# Fitting a nanobody to a helical site on a fimbrial assembly protein

A helical surface that mixes hydrophobic and charged side chains asks a binder to cover nonpolar patches without burying unpaired charges. The target here, a fimbrial assembly protein from Arsenophonus, presents such a surface.

Target sequence: MLVGLLIGCTSINKDVDIAIVTRTQLGIAYLSGGNYPAASYHFKKIMLAEPNNGIANLGMAVMMRQQKQPELALKYFKVAMRSSAINNTSMRYYYLDFLCSENIS

Starting nanobody: QVQLVESGGGLVQAGGSLRLSCVVSGSISSIEAIGWYRQAPGKQRELVAAIASRGSAMYVDSVKGRFTISKDNAKKTVYLQMNSLKPEDTADYFCNLLTKSDTGSGVWGQGTQVTVSS

Backbone model:
């Protein structure tokens, strides 16, 4: 009997998600506290598992902007903006402000 | 091999307090953080608080100001002090490790039940 024919839905593994959730909170806490090397470490660990993770890429973009590396910041911003949770009206204005302030035509 | 044992749960009235313990045994040389997680019936397991190996603590918004995570390295124990408990804190509570290889998600204890009655 072909009861199990429901296929093709790729479910996110919840155990992998728990590790990513924990690193996300650590990264955000370090970022808020100004410990950019520690924040970067956790965001990069997330991106090893999920290269297009919206929050991790946004965190990296913010830090690259702070460190005066606008070309790297732009690459991270573009990936972050592909996430529907990140790509909203407020973040689009923030992104445009970044482009203007860094003289990226 | 690492083993995690949670304890300290129980039944408590809203506004009450509980202290959870997580005893870690085995080889633990690569631990970056220890987190407390909870799972209510029918819901996904969610992070509550974490403490980094260097001692920095962090909390999700729903528990800030009410819960305190701490550790005693000599006892290999991580604590979660839960004050001002609310019915929505009712869940099974688990600790788990975050290691450099991200293997912490594969090591879970049996958990400890916290039930907060109104």
């Amino acid at each position: 009997m072909l009861v199990g024919l429901l296929i093709g839905c790729t479910s996110i593994n919840k155990d992998v998600d728990i590790a990513i959730v924990t690193r996300t909170q650590l990264g955000i806490a370090y970022l808020s506290g100004g410990n950019y090397p520690a924040a970067s470490y956790h965001f990069k660990k997330i991106m090893l598992a999920e290269p297009n993770n919206g929050i991790a890429n946004l965190g990296m973009a913010v830090m690259m902007r702070q460190q005066k590396q606008p070309e790297l910041a732009l690459k991270y911003f573009k990936v972050a903006m592909r996430s529907s949770a990140i790509n909203n009206t407020s973040m689009r204005y923030y992104y445009l402000d970044f482009l203007c302030s860094e003289n990226i035509s | 091999q690492v083993q995690l044992v949670e304890s300290g749960g129980g039944l408590v009235q809203a506004g009450g307090s509980l202290r959870l313990s997580c005893v870690v045994s085995g080889s633990i040389s690569s631990i970056e953080a220890i987190g407390w997680y909870r799972q209510a019936p029918g819901k996904q397991r969610e992070l509550v608080a974490a403490i980094a190996s260097r001692g920095s603590a962090m909390y999700v918004d729903s528990v800030k100001g009410r819960f305190t995570i701490s550790k005693d390295n000599a006892k290999k124990t991580v604590y979660l002090q839960m004050n001002s408990l609310k019915p929505e804190d009712t869940a099974d509570y688990f600790c788990n490790l975050l290691t450099k290889s991200d293997t912490g998600s594969g090591v879970w204890g049996q958990g400890t039940q916290v039930t907060v009655s109104s």

All structures and outcomes below are predictions from a structural model, and none has been verified by measurement. Each step makes one or more replacements in the incumbent, the best design so far. Numbering is sequential along each chain rather than by an antibody scheme, and residues belong to the binder unless marked as the target's.

## CDR2 and the CDR3 loop

Step 1. Introduced into the starting design, p.Met58Ser produces a predicted gain in binding. In CDR2, Met58 lies against target Gln25, Leu26 and Ala29. Serine keeps only the contact with target Gln25 but adds a hydrogen bond to its backbone, while Ser56 comes to rest on target Tyr30. The shorter side chain may let the loop settle closer. This design becomes the incumbent.

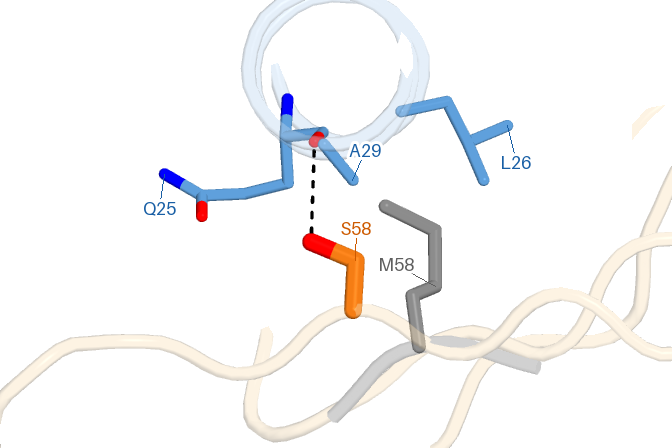
The p.Met58Ser replacement, with the old side chain gray, the new one orange and target Gln25, Leu26 and Ala29 blue. These views use one predicted model apiece and draw its polar contacts as dashes; the text counts only contacts that most of the models share.

Step 2. Per the model, p.Lys100Arg + p.Asp102Ser probably impairs recognition severely. In the incumbent's CDR3, Lys100 makes a backbone hydrogen bond to target Lys45, and Asp102 forms salt bridges with target Arg23 and Lys45. The variant cannot be placed reliably. Losing the carboxylate may contribute, although the two replacements are not separated.

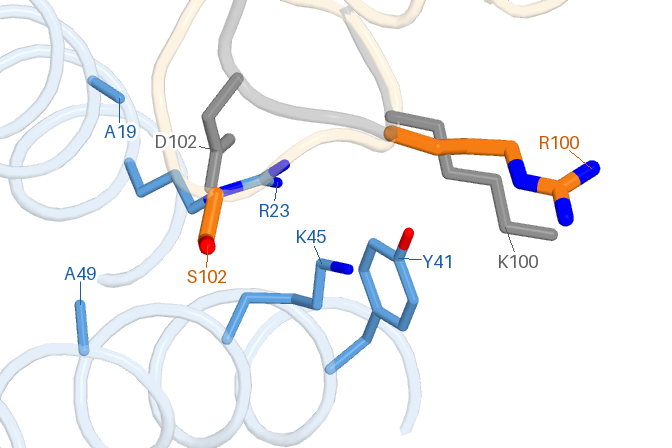
The p.Lys100Arg + p.Asp102Ser pair with target Ala19, Arg23 and Lys45.

Step 3. Within CDR3, the p.Ser105Val change decreases predicted affinity. Ser105 has no stable partner, and valine only grazes target Asp17, Ile18 and Ala19. These contacts do not explain the loss.

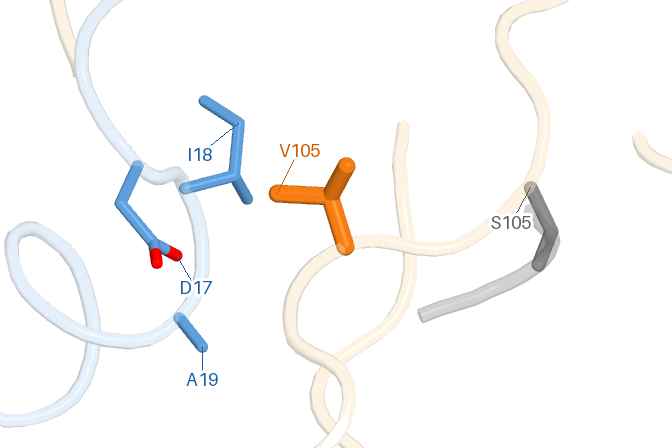
The p.Ser105Val site near target Asp17, Ile18 and Ala19, with the old binder laid onto the new pose.

Step 4. Introduced into the incumbent, p.Ser58Leu produces a large loss in modelled binding. Leucine lacks the hydroxyl that bonds to the backbone of target Gln25, and no dependable complex emerges. Since methionine is accommodated here, leucine's branched bulk may be the greater problem.

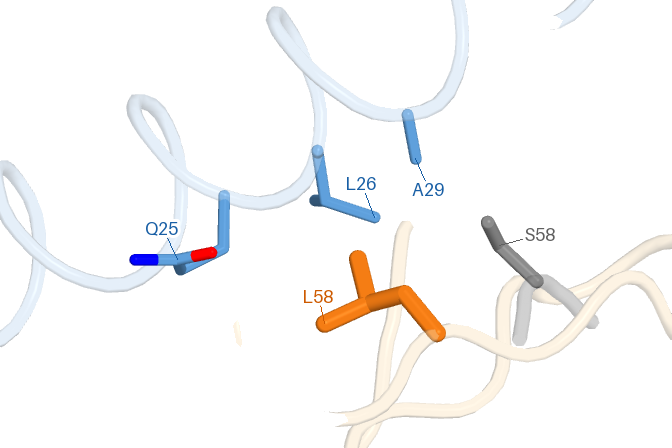
The p.Ser58Leu site with target Gln25, Leu26 and Ala29.

## CDR1 and the flanks of CDR3

Step 5. Per the model, p.Ala33Val + p.Gly106Arg probably impairs recognition. Val33 in CDR1 firms up a marginal contact with target Leu26, and Arg106 in CDR3 gains a salt bridge to target Asp15. However, Thr99 loses its backbone hydrogen bond to target Arg23, suggesting that the added contacts come at the expense of CDR3's fit.

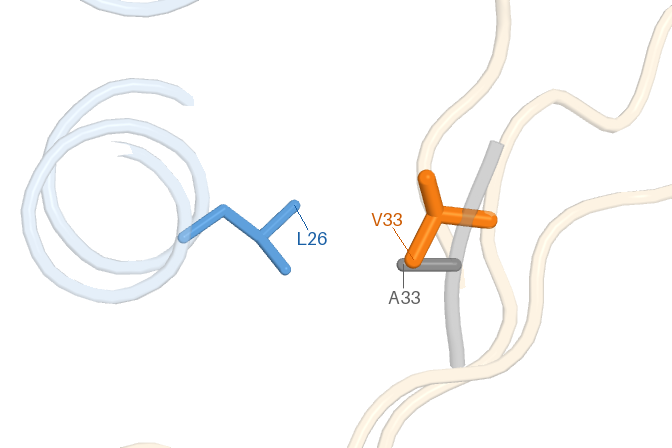
The p.Ala33Val site beside target Leu26.

Step 6. Within CDR3, the p.Leu98Met change sharply decreases computed affinity. Leu98 nestles against target Ala19, Thr22 and Arg23, whereas the variant finds no settled position. Methionine is also hydrophobic, so leucine's shape probably matters.

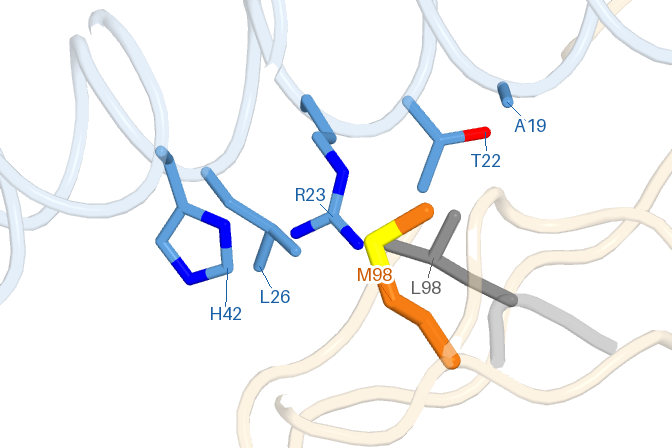
The p.Leu98Met site with target Ala19, Thr22, Arg23 and Leu26.

## The middle of CDR3 and position 58

Step 7. Introduced into the incumbent, p.Asp102Leu + p.Thr103Arg produces a large predicted loss in binding. Thr103 only brushes target Asp15, but Asp102 touches target Ala19 besides making its salt bridges. The variant's placement is uncertain. Removing an acid and adding a base plausibly suits the nearby positive charges poorly.

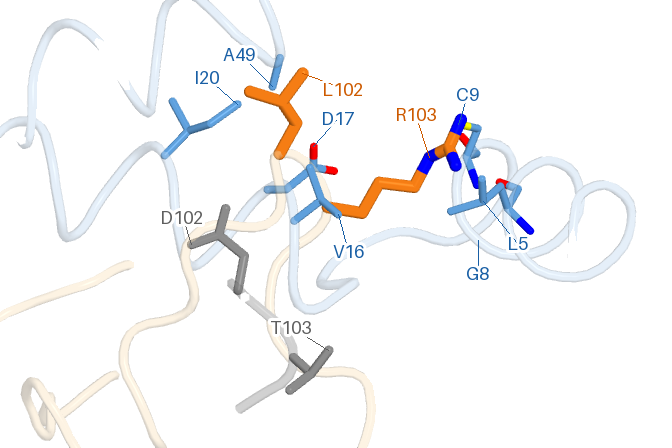
The p.Asp102Leu + p.Thr103Arg variant laid onto the earlier pose, with target Val16, Asp17, Ile20 and Ala49.

Step 8. Per the model, p.Asp102Gly probably impairs recognition severely. No reliable complex remains, and this single replacement isolates the importance of Asp102. Glycine removes the charge that pairs with target Arg23 and Lys45, and it may also loosen the loop.

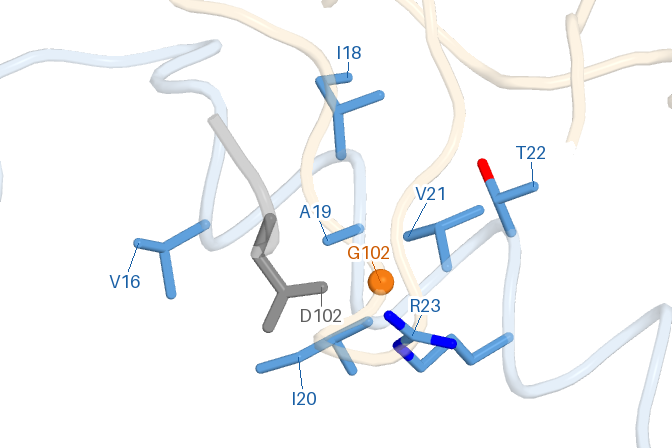
The p.Asp102Gly variant laid onto the earlier pose, with target Ala19, Ile20 and Arg23.

Step 9. Within the binder, the p.Lys100Tyr + p.Asp102Lys change greatly decreases expected affinity. Both original residues engage target Lys45, and the variant has no well-defined contacts. Lys102 could be repelled by this basic patch, though tyrosine may share responsibility.

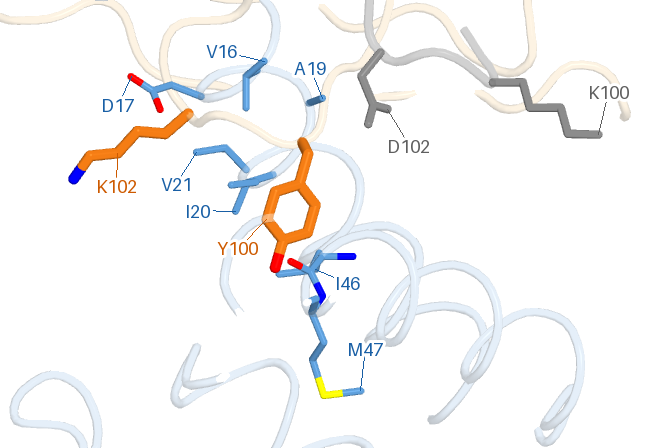
The p.Lys100Tyr + p.Asp102Lys variant laid onto the earlier pose, with target Val16, Asp17, Ala19 and Ile20.

Step 10. Introduced into the incumbent, p.Ser58His + p.Lys100Met produces a large loss in computed binding. The original residues make hydrogen bonds to target Gln25 and Lys45, respectively, and the variant does not dock convincingly. Histidine may crowd position 58 as leucine seems to, but its effect is not separable from methionine's.

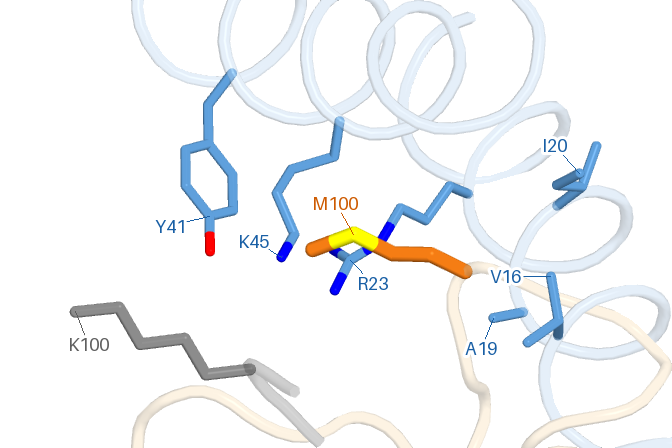
The p.Lys100Met site, with the variant laid onto the earlier pose near target Arg23, Tyr41 and Lys45.

Step 11. Per the model, p.Leu98Tyr + p.Thr99Gly probably impairs recognition severely. Leu98 and Thr99 both hold target Arg23, by packing and by a backbone hydrogen bond, and the variant lacks a trustworthy orientation. Tyrosine may be too large, or glycine too flexible. The incumbent still carries only p.Met58Ser.

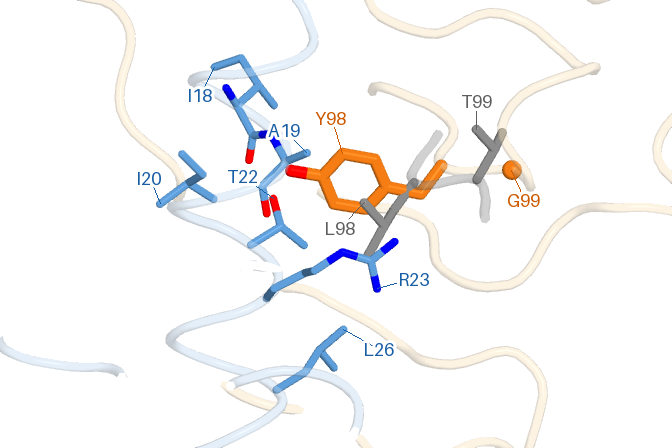
The p.Leu98Tyr + p.Thr99Gly variant laid onto the earlier pose, with target Ala19, Thr22 and Arg23.

## Along the target helix, from CDR2 to CDR3

Step 12. Within the binder, the p.Arg54Asp + p.Ser105Val change increases predicted affinity. Arg54 in CDR2 has no lasting contact, whereas Asp54 lies against target Tyr30 and hydrogen-bonds to it, presumably through the phenolic hydroxyl. Position 105 stays unengaged. Because p.Ser105Val alone is unfavorable in step 3, the gain most likely comes from Asp54. Both replacements are carried forward.

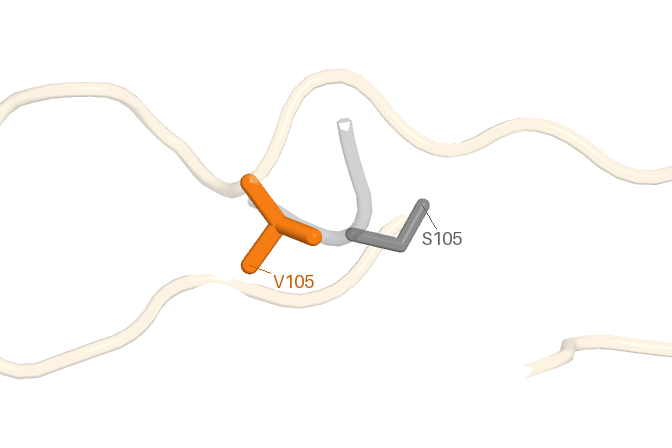
The p.Ser105Val site, with the old binder laid onto the new pose and no target residue near enough to draw.

Step 13. Introduced into the incumbent, p.Ser58Val produces a gain in modelled binding. Valine trades serine's hydrogen bond for packing across target Gln25 and Leu26. Framework Trp108 gains a hydrogen bond to target Asp15, while Ala50 loses its packing against target Leu26. Compactness thus appears more important at position 58 than polarity. Val58 is retained.

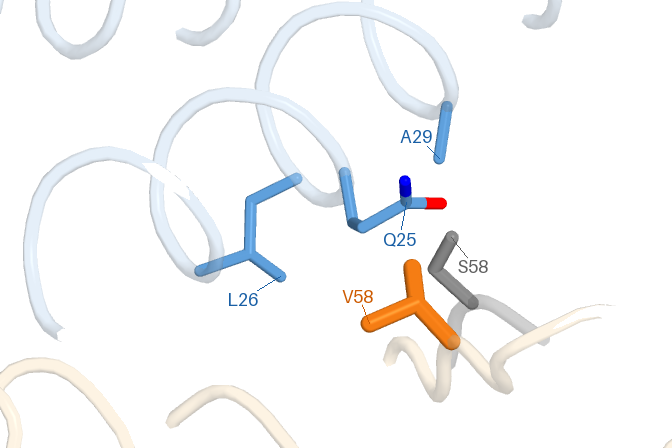
The p.Ser58Val site with target Gln25, Leu26 and Ala29.

Step 14. Per the model, p.Ser101Gln + p.Asp102Phe probably impairs recognition severely. In this incumbent, Ser101 only skims target Lys45 and Asp102 has no persistent contact, yet the variant cannot be positioned with confidence. Lost contacts do not explain this result, and a disturbed loop shape is one possibility.

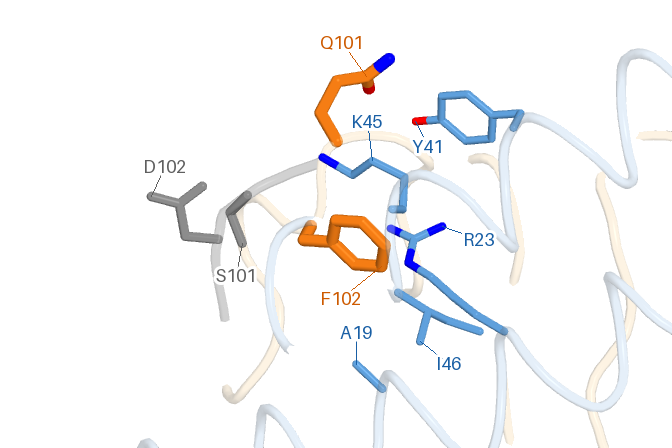
The p.Ser101Gln + p.Asp102Phe variant laid onto the earlier pose, with target Arg23, Tyr41 and Lys45.

Step 15. Within the binder, the p.Ser56Val + p.Gly104Ser change increases computed affinity. Valine keeps the contact with target Tyr30 and offers its ring a more nonpolar surface. Gly104 scarcely reaches target Ala19, whereas Ser104 meets target Asp15 and Val16, and Val105 now rests on target Ile18. Either replacement could account for the gain, and both enter the incumbent.

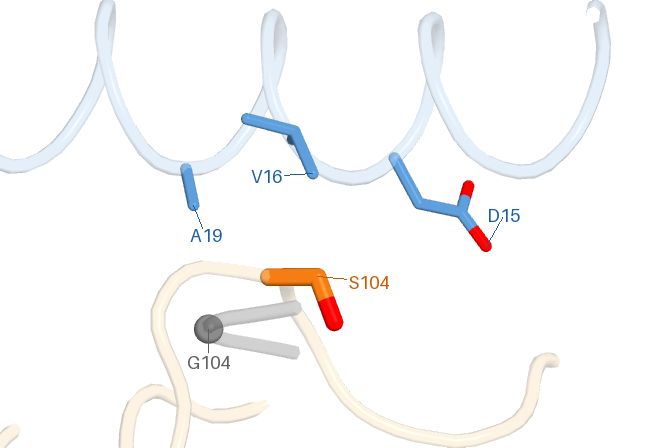
The p.Gly104Ser site with target Asp15, Val16 and Ala19.

## Around target Leu26, Tyr30 and Tyr41

Step 16. Introduced into the incumbent, p.Ala50Val + p.Tyr59Asn produces essentially no net change in predicted binding. In CDR2, Val50 extends a faint contact into packing against target Thr22 and Leu26, while position 59 loses its slight touch on target Gln25. Val58 also releases target Leu26, and Ser104 releases target Asp15. Gains and losses may cancel, and the incumbent stands.

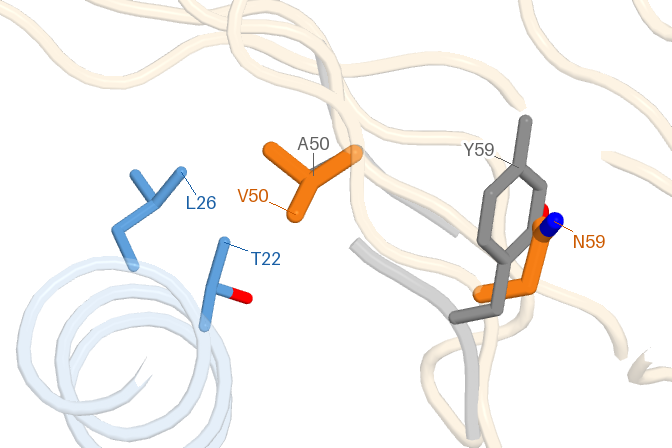
The p.Ala50Val + p.Tyr59Asn pair with target Thr22 and Leu26.

Step 17. Per the model, p.Glu32Asp + p.Val56Leu probably leaves recognition intact. The shorter acid in CDR1 preserves the salt bridge to target Arg23, along with the hydrogen bond and packing with target Tyr41. Leu56 reaches target Ala29 as well as Tyr30, without evident benefit. Neither replacement is kept.

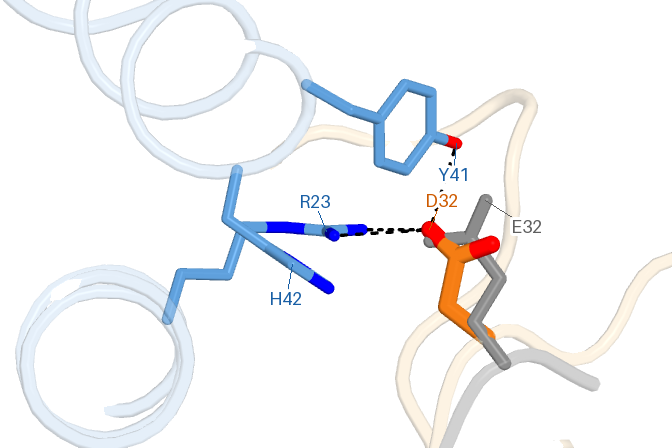
The p.Glu32Asp site with target Arg23, Tyr41 and His42.

Step 18. Within the binder, the p.Ala52Leu + p.Asp102Glu change decreases expected affinity. In CDR2, Leu52 presses on target Leu26 and Tyr30, which alanine hardly reaches, but Asp54 loses its packing on that tyrosine. Glu102 keeps the backbone hydrogen bond that Asp102 now makes to target Lys45. Leucine may displace a useful neighbor, although a cost from glutamate cannot be excluded.

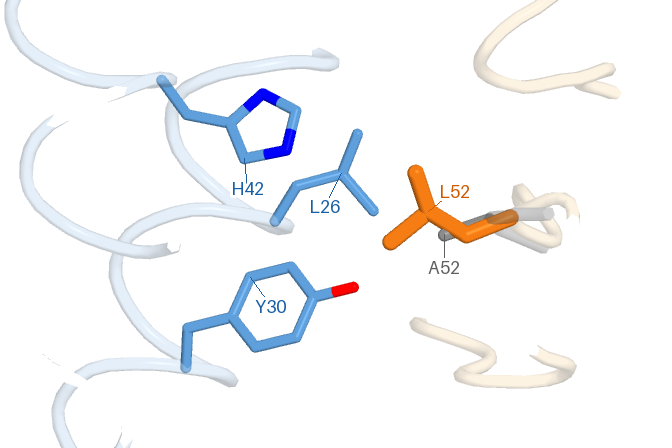
The p.Ala52Leu site with target Leu26, Tyr30 and His42.

## The whole interface

The best design is the incumbent from step 15, which is predicted to bind far better than the start. It carries p.Arg54Asp + p.Ser56Val + p.Met58Val + p.Gly104Ser + p.Ser105Val.

Final nanobody: QVQLVESGGGLVQAGGSLRLSCVVSGSISSIEAIGWYRQAPGKQRELVAAIASDGVAVYVDSVKGRFTISKDNAKKTVYLQMNSLKPEDTADYFCNLLTKSDTSVGVWGQGTQVTVSS

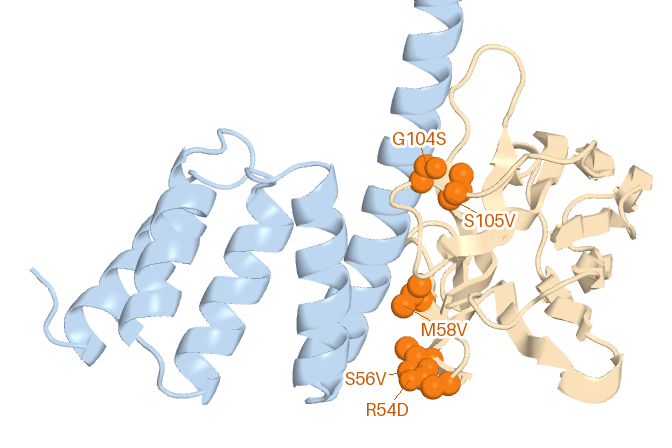
The final complex, with the target pale blue, the binder pale orange and side chains that differ from the start as orange spheres.

For this target, the predictions favor preserving the contacts around target Arg23 and Lys45. These come from an acid at position 32, leucine at 98, and backbone hydrogen bonds at 99, 100 and 102. Aspartate remains preferred at 102 even though its salt bridges do not persist, since every variant that replaces it fares worse. Framework Tyr37, Arg45, Leu47 and Trp108, none of them varied, together cover target Ile18, Val21, Thr22 and Gln25.

In CDR2, the predictions favor a short hydrogen-bond acceptor at 54 facing target Tyr30, and a compact residue at 58, with valine the best of those tried. Val56 and Ser104 are supported as a pair, while Val105 joins the final interface without being shown to help alone. The predictions argue against leucine at 58, against reshaping CDR3 from 98 to 102, and against larger side chains that win new contacts only by displacing existing ones.